# A nanobody against a Nocardioides phosphatase-domain protein

The binder covers a surface where helices, loops and a short stretch of strand meet, mixing nonpolar side chains, exposed backbone and charged groups. This surface belongs to a tyrosine specific protein phosphatases domain-containing protein from Nocardioides.

Target sequence: MPLCADPWNEVVPGLFQGGHDVLSQSGSACVVGDEFDLVVSLATRPGYGPSEGVEHVVLRLADAAIDPATGARVDEVAGRVADAVGDGRRVLVRCSGGLNRSGLVVASALVRLGSTPDAAIGAVRAARGPWALTNPGFVAHLRA

Starting nanobody (VHH): EVQLVESGGGLVQAGGSLRLSCVASGITNSNTVRAWYRQPPGNERDWVATIIGDFTLYADSVKGRFTVSRDNAKNTLYLQMNSLEPEDTATYYCWDYKYDIWGQGTLVTVSS

Computed backbone of the complex, before any changes:
């Protein structure tokens, strides 16, 4: 699975998707300070922020098959992301690679904002590239 | 009181154009998430488009034919519908994400 060129990308206004690893630079480019009003981390890395005072939601996910309880937790966090975007806040959703887990939560938030699953998947892939949302269990969750 | 009121529906020939309006009251204009939905006769409500800031996501079935725009001075959201097809026949609804409110709907009928 190739690394992304950018630490994060704006998928729709105010909603960013990112990771901890990037193709062209050391991981320090992915360190988050106060650039965002809300950061959602689906994997954590010590020293990668965000700064104290920034709202930080952690939901550790495996890039693997998704069970109903995990799916419900994803949907709950996606609702918080959608609400924050609807309030005009800047939101980062990140995992390690910035492709599958973060893509699942970002796409779930877009569906909550009214999009179809396929339009949401397309938006994620347009921003993070064709390797985003290749986990078939995540795609199936979005389509359910 | 927060309200959305759609207007601009009517009867139009296939290939024609129509512009729908959604006037909001009691809601601030900027940076809101709004959407257009439609309900074809005897069917469930389908998503058409969502506007987030200055960016719009479109359903595949309407891309290239429909355009959403916003006039903040008039607190109005528009749906410009071009190249209309009989399958576009539906009651069109405006929706505000923050307040989870719908307008009354406006009927669009596209004759073949």

All structures and outcomes here are computed from models of the interface, not measured. Numbering is sequential along each chain rather than by an antibody scheme, and residues belong to the binder unless marked as the target's.

In the starting model, I52, F55 and L57 of the CDR2 loop gather around target V12 and P13. Framework W47 lies across target G114, S115, T116 and A119. V33 and W95 rest against target L113, whose backbone hydrogen-bonds to T50. In CDR3, Y97 fits against target A82, D83, R112 and L113 and hydrogen-bonds to that aspartate. Each mutant is built on, and compared with, the current lead: the best design so far.

## CDR2 and the CDR3 tyrosine

Would I52T with F55W and L57D be considered an affinity-maturing change?

Result: No, predicted affinity erodes sharply. In the current lead, all three residues contact target V12, and I52 and F55 also meet target P13. The mutant has no reliable modelled placement. Polar threonine and charged aspartate probably suit this nonpolar patch poorly, though the bulkier tryptophan may contribute.

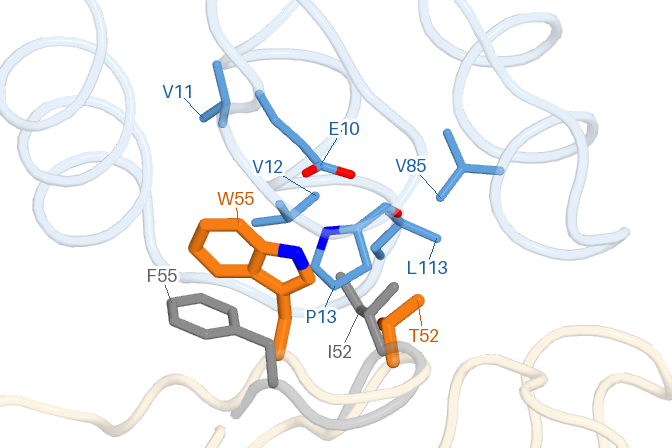
I52T and F55W are overlaid on the earlier pose near target V12 and P13, with old side chains gray, new ones orange and target residues blue. In every panel, a dashed line is a polar contact in that particular model; the text counts only contacts that most of the models share.

What do I52V and Y97F do to the strength of the complex?

Result: They are predicted to weaken it greatly. Valine shortens the side chain facing target V12 and P13, while phenylalanine lacks the hydroxyl that tyrosine can offer target D83. Either loss could matter, but the model is too uncertain to show new contacts.

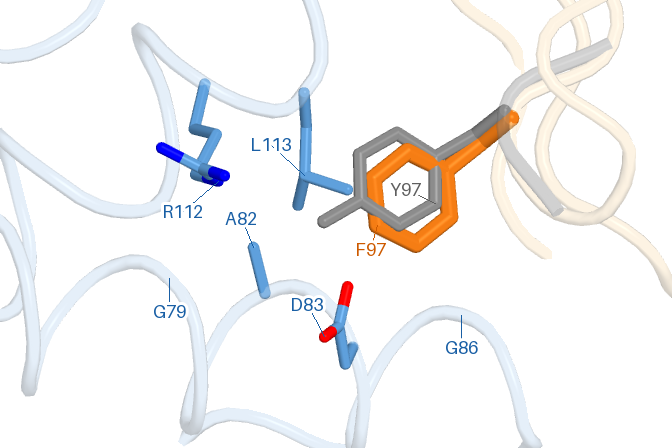
Y97F is overlaid on the earlier pose beside target A82, D83, R112 and L113.

Would the mutant with R34M and Y97F be a stronger or a weaker candidate for binding?

Result: Much weaker, the prediction suggests. R34 has no steady contact to lose, whereas Y97 hydrogen-bonds to target D83. Suspicion again falls on Y97F, although it is not tested alone and no dependable pose emerges.

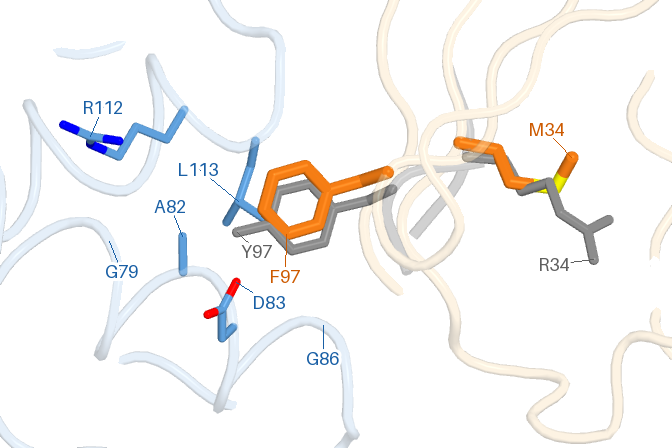
Y97F and R34M are shown with target A82, D83, R112 and L113.

## CDR1 and the interface rim

Would N31P with T56V count as affinity maturation?

Result: Yes, predicted affinity rises greatly, and this mutant becomes the current lead. Position 31 only grazes target G86 before and after, and position 56 makes no lasting contact. The contacts do not explain the gain; proline may favor a useful CDR1 shape by restricting the backbone.

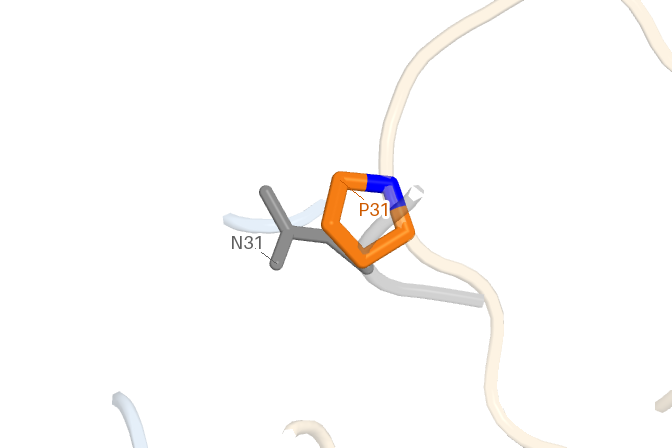
N31P is shown with no target residue close enough to draw.

How do S30Y, L57W and Y97N affect the strength of the complex?

Result: They weaken it severely in the prediction. Beforehand, S30 has no steady partner, L57 brushes target L110, S115 and A123, and Y97 engages target A82, D83 and L113. The mutant cannot be placed with confidence. Asparagine may be a poor substitute for tyrosine's ring and reach, but the added aromatics could also interfere.

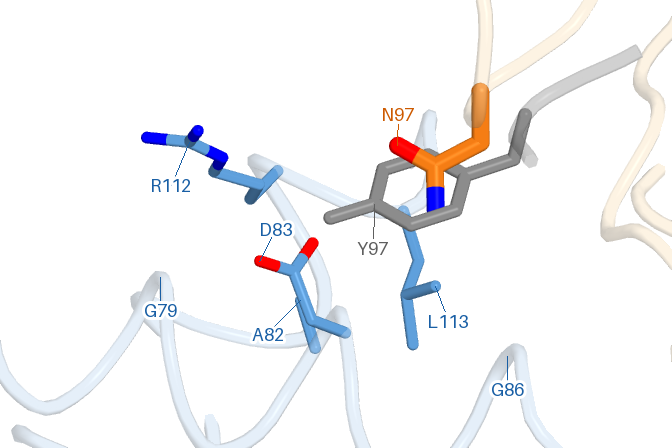
Y97N appears beside target A82, D83, R112 and L113.

Would N29F with G53R make a stronger or a weaker candidate?

Result: Stronger, by prediction, and both mutations carry forward. Where glycine has no steady contact, R53 lies against target P13 and G88 and hydrogen-bonds to the backbone of target R89. Arginine's reach plausibly helps, though N29F, without direct contacts in either form, may act indirectly.

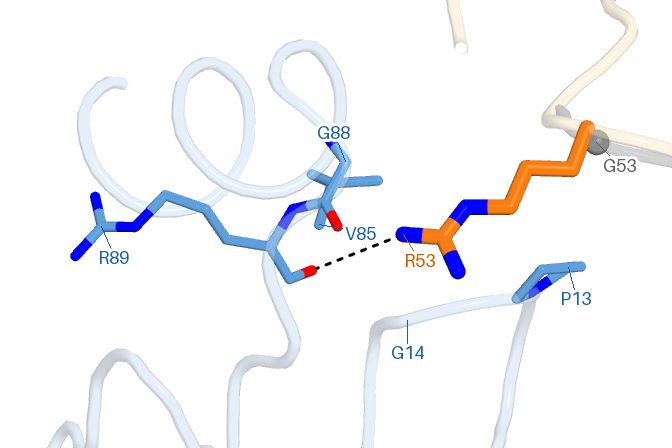
G53R is shown with target P13, G88 and R89.

Would T32I, Y99R and D100N together mature affinity?

Result: Yes, computed affinity improves, and all three join the current lead. T32 only skims target G86, whereas I32 settles along target G86, D87 and G88, where the glycines leave backbone accessible. Positions 99 and 100 have no steady contacts before or after, but neighboring K98 gains a salt bridge to target D87, perhaps encouraged by the more positive loop. Meanwhile, R53 lets go of target G88 and R89.

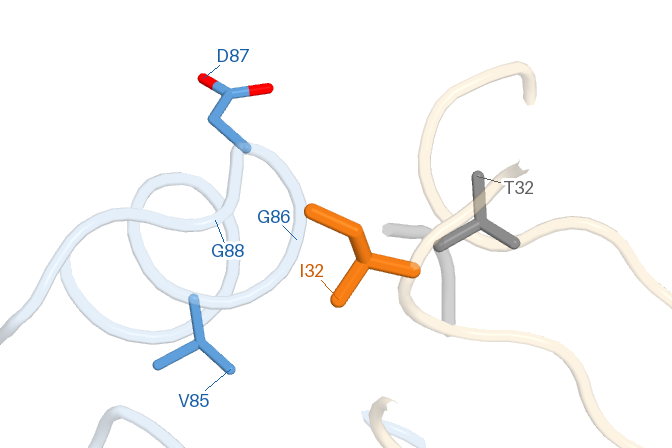
T32I appears beside target V85, G86, D87 and G88.

## CDR3 and the neighboring CDR1 residues

What do W95F, Y97R and K98F do to the strength of the complex?

Result: They are expected to weaken it greatly. The mutations shrink the ring of W95 against target L113, replace the tyrosine bonded to target D83, and remove the charge paired with target D87. No trustworthy pose remains, so the damage cannot be apportioned.

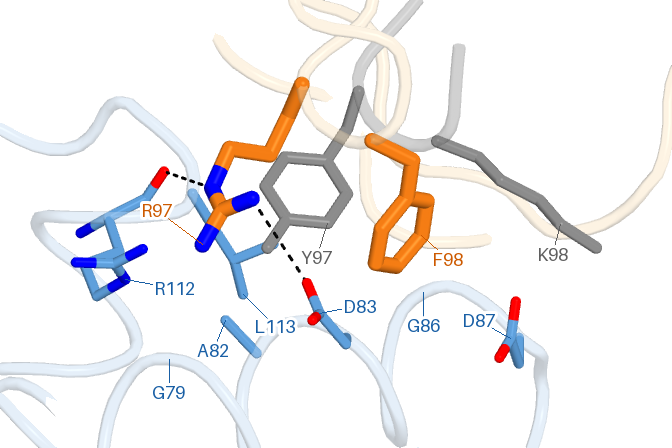
Y97R and K98F are shown with target D83, D87, R112 and L113.

Would the mutant with I32P, R34M and Y97H be a stronger or a weaker candidate?

Result: Weaker, according to the model. P32 keeps target G86 but loses target D87 and G88. H97 still meets target A82 and L113, trading the hydrogen bond with target D83 for one with the backbone of target A82. Position 34 stays unengaged, R53 regains target G88, and L57 slips from target V12. The losses at 32 and 97 are plausible causes.

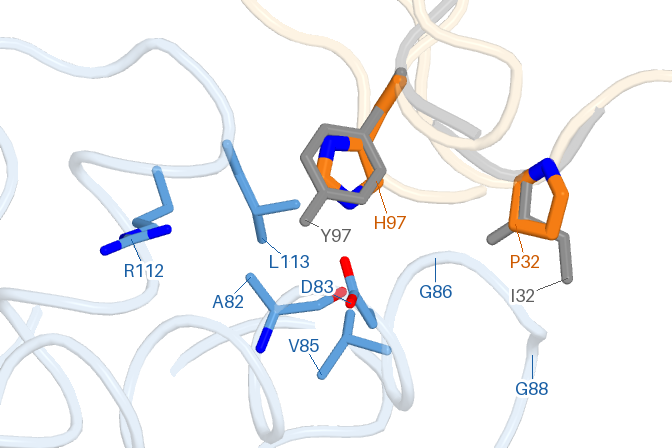
Y97H and I32P are shown with target A82, D83, G86 and L113.

Would S30L with R34M and N100D be an affinity-maturing change?

Result: Yes, modelled affinity increases, and this mutant becomes the current lead, with the original aspartate back at 100. None of these positions holds a steady contact before or after. Elsewhere, Y97 gains contact with target R112 while L57 loosens from target V12. The benefit seems indirect, and the contacts leave its source unclear.

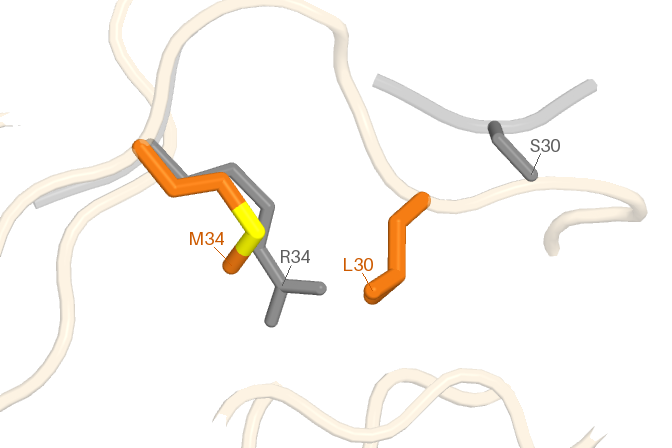
S30L and R34M are shown with no target residue within drawing range.

## The loops around target P13, D83 and G86

How do I52S, L57E and Y97R change the strength of the complex?

Result: Its predicted strength falls steeply. In the current lead, I52 covers target V12 and P13, L57 makes only glancing contacts, and Y97 sits against target A82, R112 and L113. The mutant's placement is uncertain. Serine and glutamate may suit the nonpolar patch poorly, and arginine may be repelled by target R112.

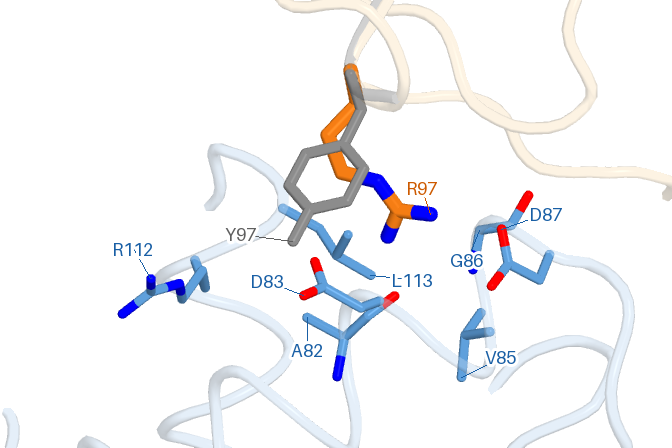
Y97R is overlaid on the earlier pose near target A82, D83, R112 and L113.

Would I32T with R53A give a stronger or a weaker candidate?

Result: A weaker one, as modelled. Isoleucine's close fit against target G86 gives way to threonine's light touch on target V85 and G86. Alanine at 53 still reaches target P13, as arginine does. The contacts point toward position 32, though losing arginine's charge could also matter.

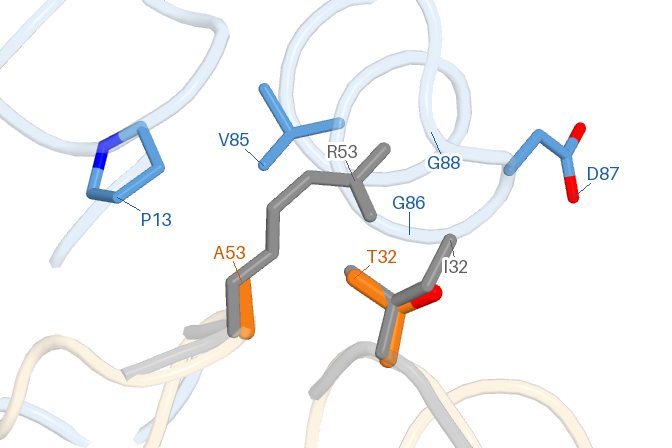
I32T and R53A are shown with target P13, V85 and G86.

Would I52V with Y97G mature affinity?

Result: No, predicted affinity declines. V52 retains target V12 and P13, and L57 also closes on target V12. Glycine, however, gives up tyrosine's contacts with target A82, R112 and L113 and its hydrogen bond to target D83. That loss is the likelier cause, although this mutant can still be placed without the tyrosine.

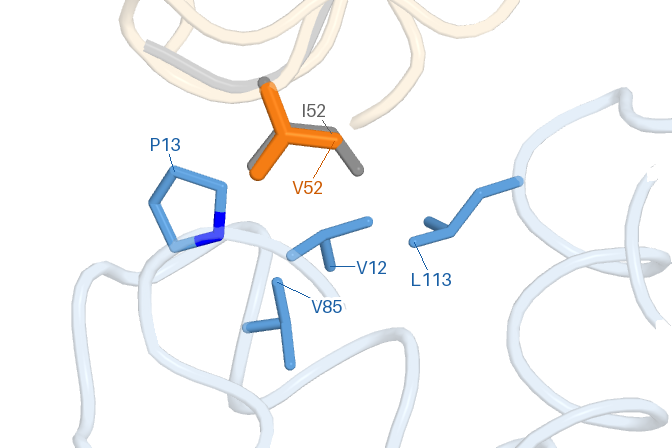
I52V appears beside target V12, P13, V85 and L113.

What do I32L and Y97H do to the strength of the complex?

Result: They weaken it in the model. Leucine branches differently from isoleucine and only skims target V85 through G88, losing the close contact with target G86. Histidine keeps target A82 and L113 but loses target R112 and the bond to target D83. Both mutations may cost something, even as L57 regains target V12.

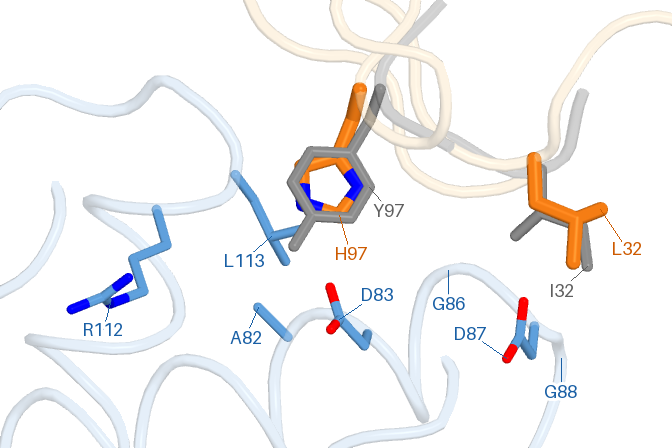
Y97H and I32L are shown with target A82, D83, G86, R112 and L113.

Would the mutant with I32H and F55I be a stronger or a weaker candidate?

Result: Far weaker, the calculation suggests. H32 extends the contact at target G86 to target D87 and G88, so touching more residues does not ensure improvement. I55 keeps target P13 but loses target V12, which L57 picks up, and T50 no longer presses against target L113. Losing the aromatic ring at 55 may be responsible, but histidine cannot be cleared.

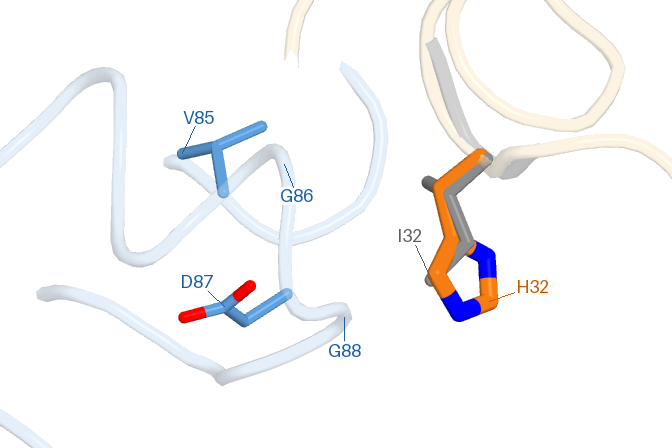
I32H appears beside target V85, G86, D87 and G88.

## The whole interface

The best design overall carries N29F, S30L, N31P, T32I, R34M, G53R, T56V and Y99R. It is predicted to bind far better than the starting nanobody, and its interface is modelled with confidence.

Final sequence: EVQLVESGGGLVQAGGSLRLSCVASGITFLPIVMAWYRQPPGNERDWVATIIRDFVLYADSVKGRFTVSRDNAKNTLYLQMNSLEPEDTATYYCWDYKRDIWGQGTLVTVSS

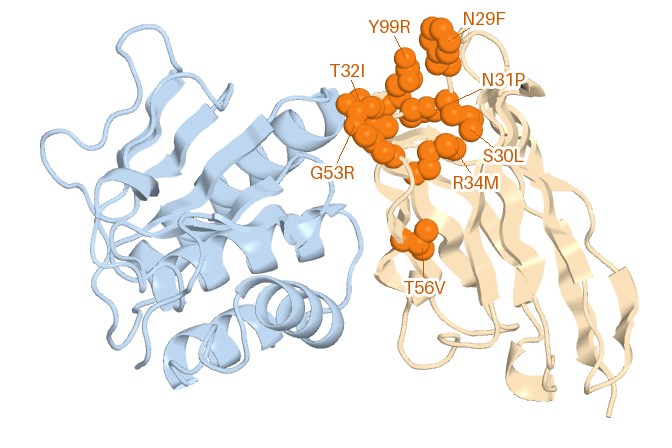
The final complex shows the target in pale blue and the binder in pale orange, with side chains that differ from the start as orange spheres.

The predictions favor nonpolar cover for target V12 and P13, supplied by I52 and aromatic F55, with R53 alongside. They favor tyrosine at 97, which combines a ring against target A82, R112 and L113 with a hydrogen bond to target D83. At the rim, they favor isoleucine at 32 against target G86 and a positive K98 opposite target D87. V33, W47 and T50 complete the modelled interface around target L113 through A119, though no mutant tests them.

The changes to avoid appear to be replacing Y97, I32 or F55, and bringing polar or acidic side chains to 52 and 57. Predicted gains come with mutations at the rim or outside direct contact that leave the central residues intact. Because every mutant combines mutations, these preferences for individual positions remain inferences.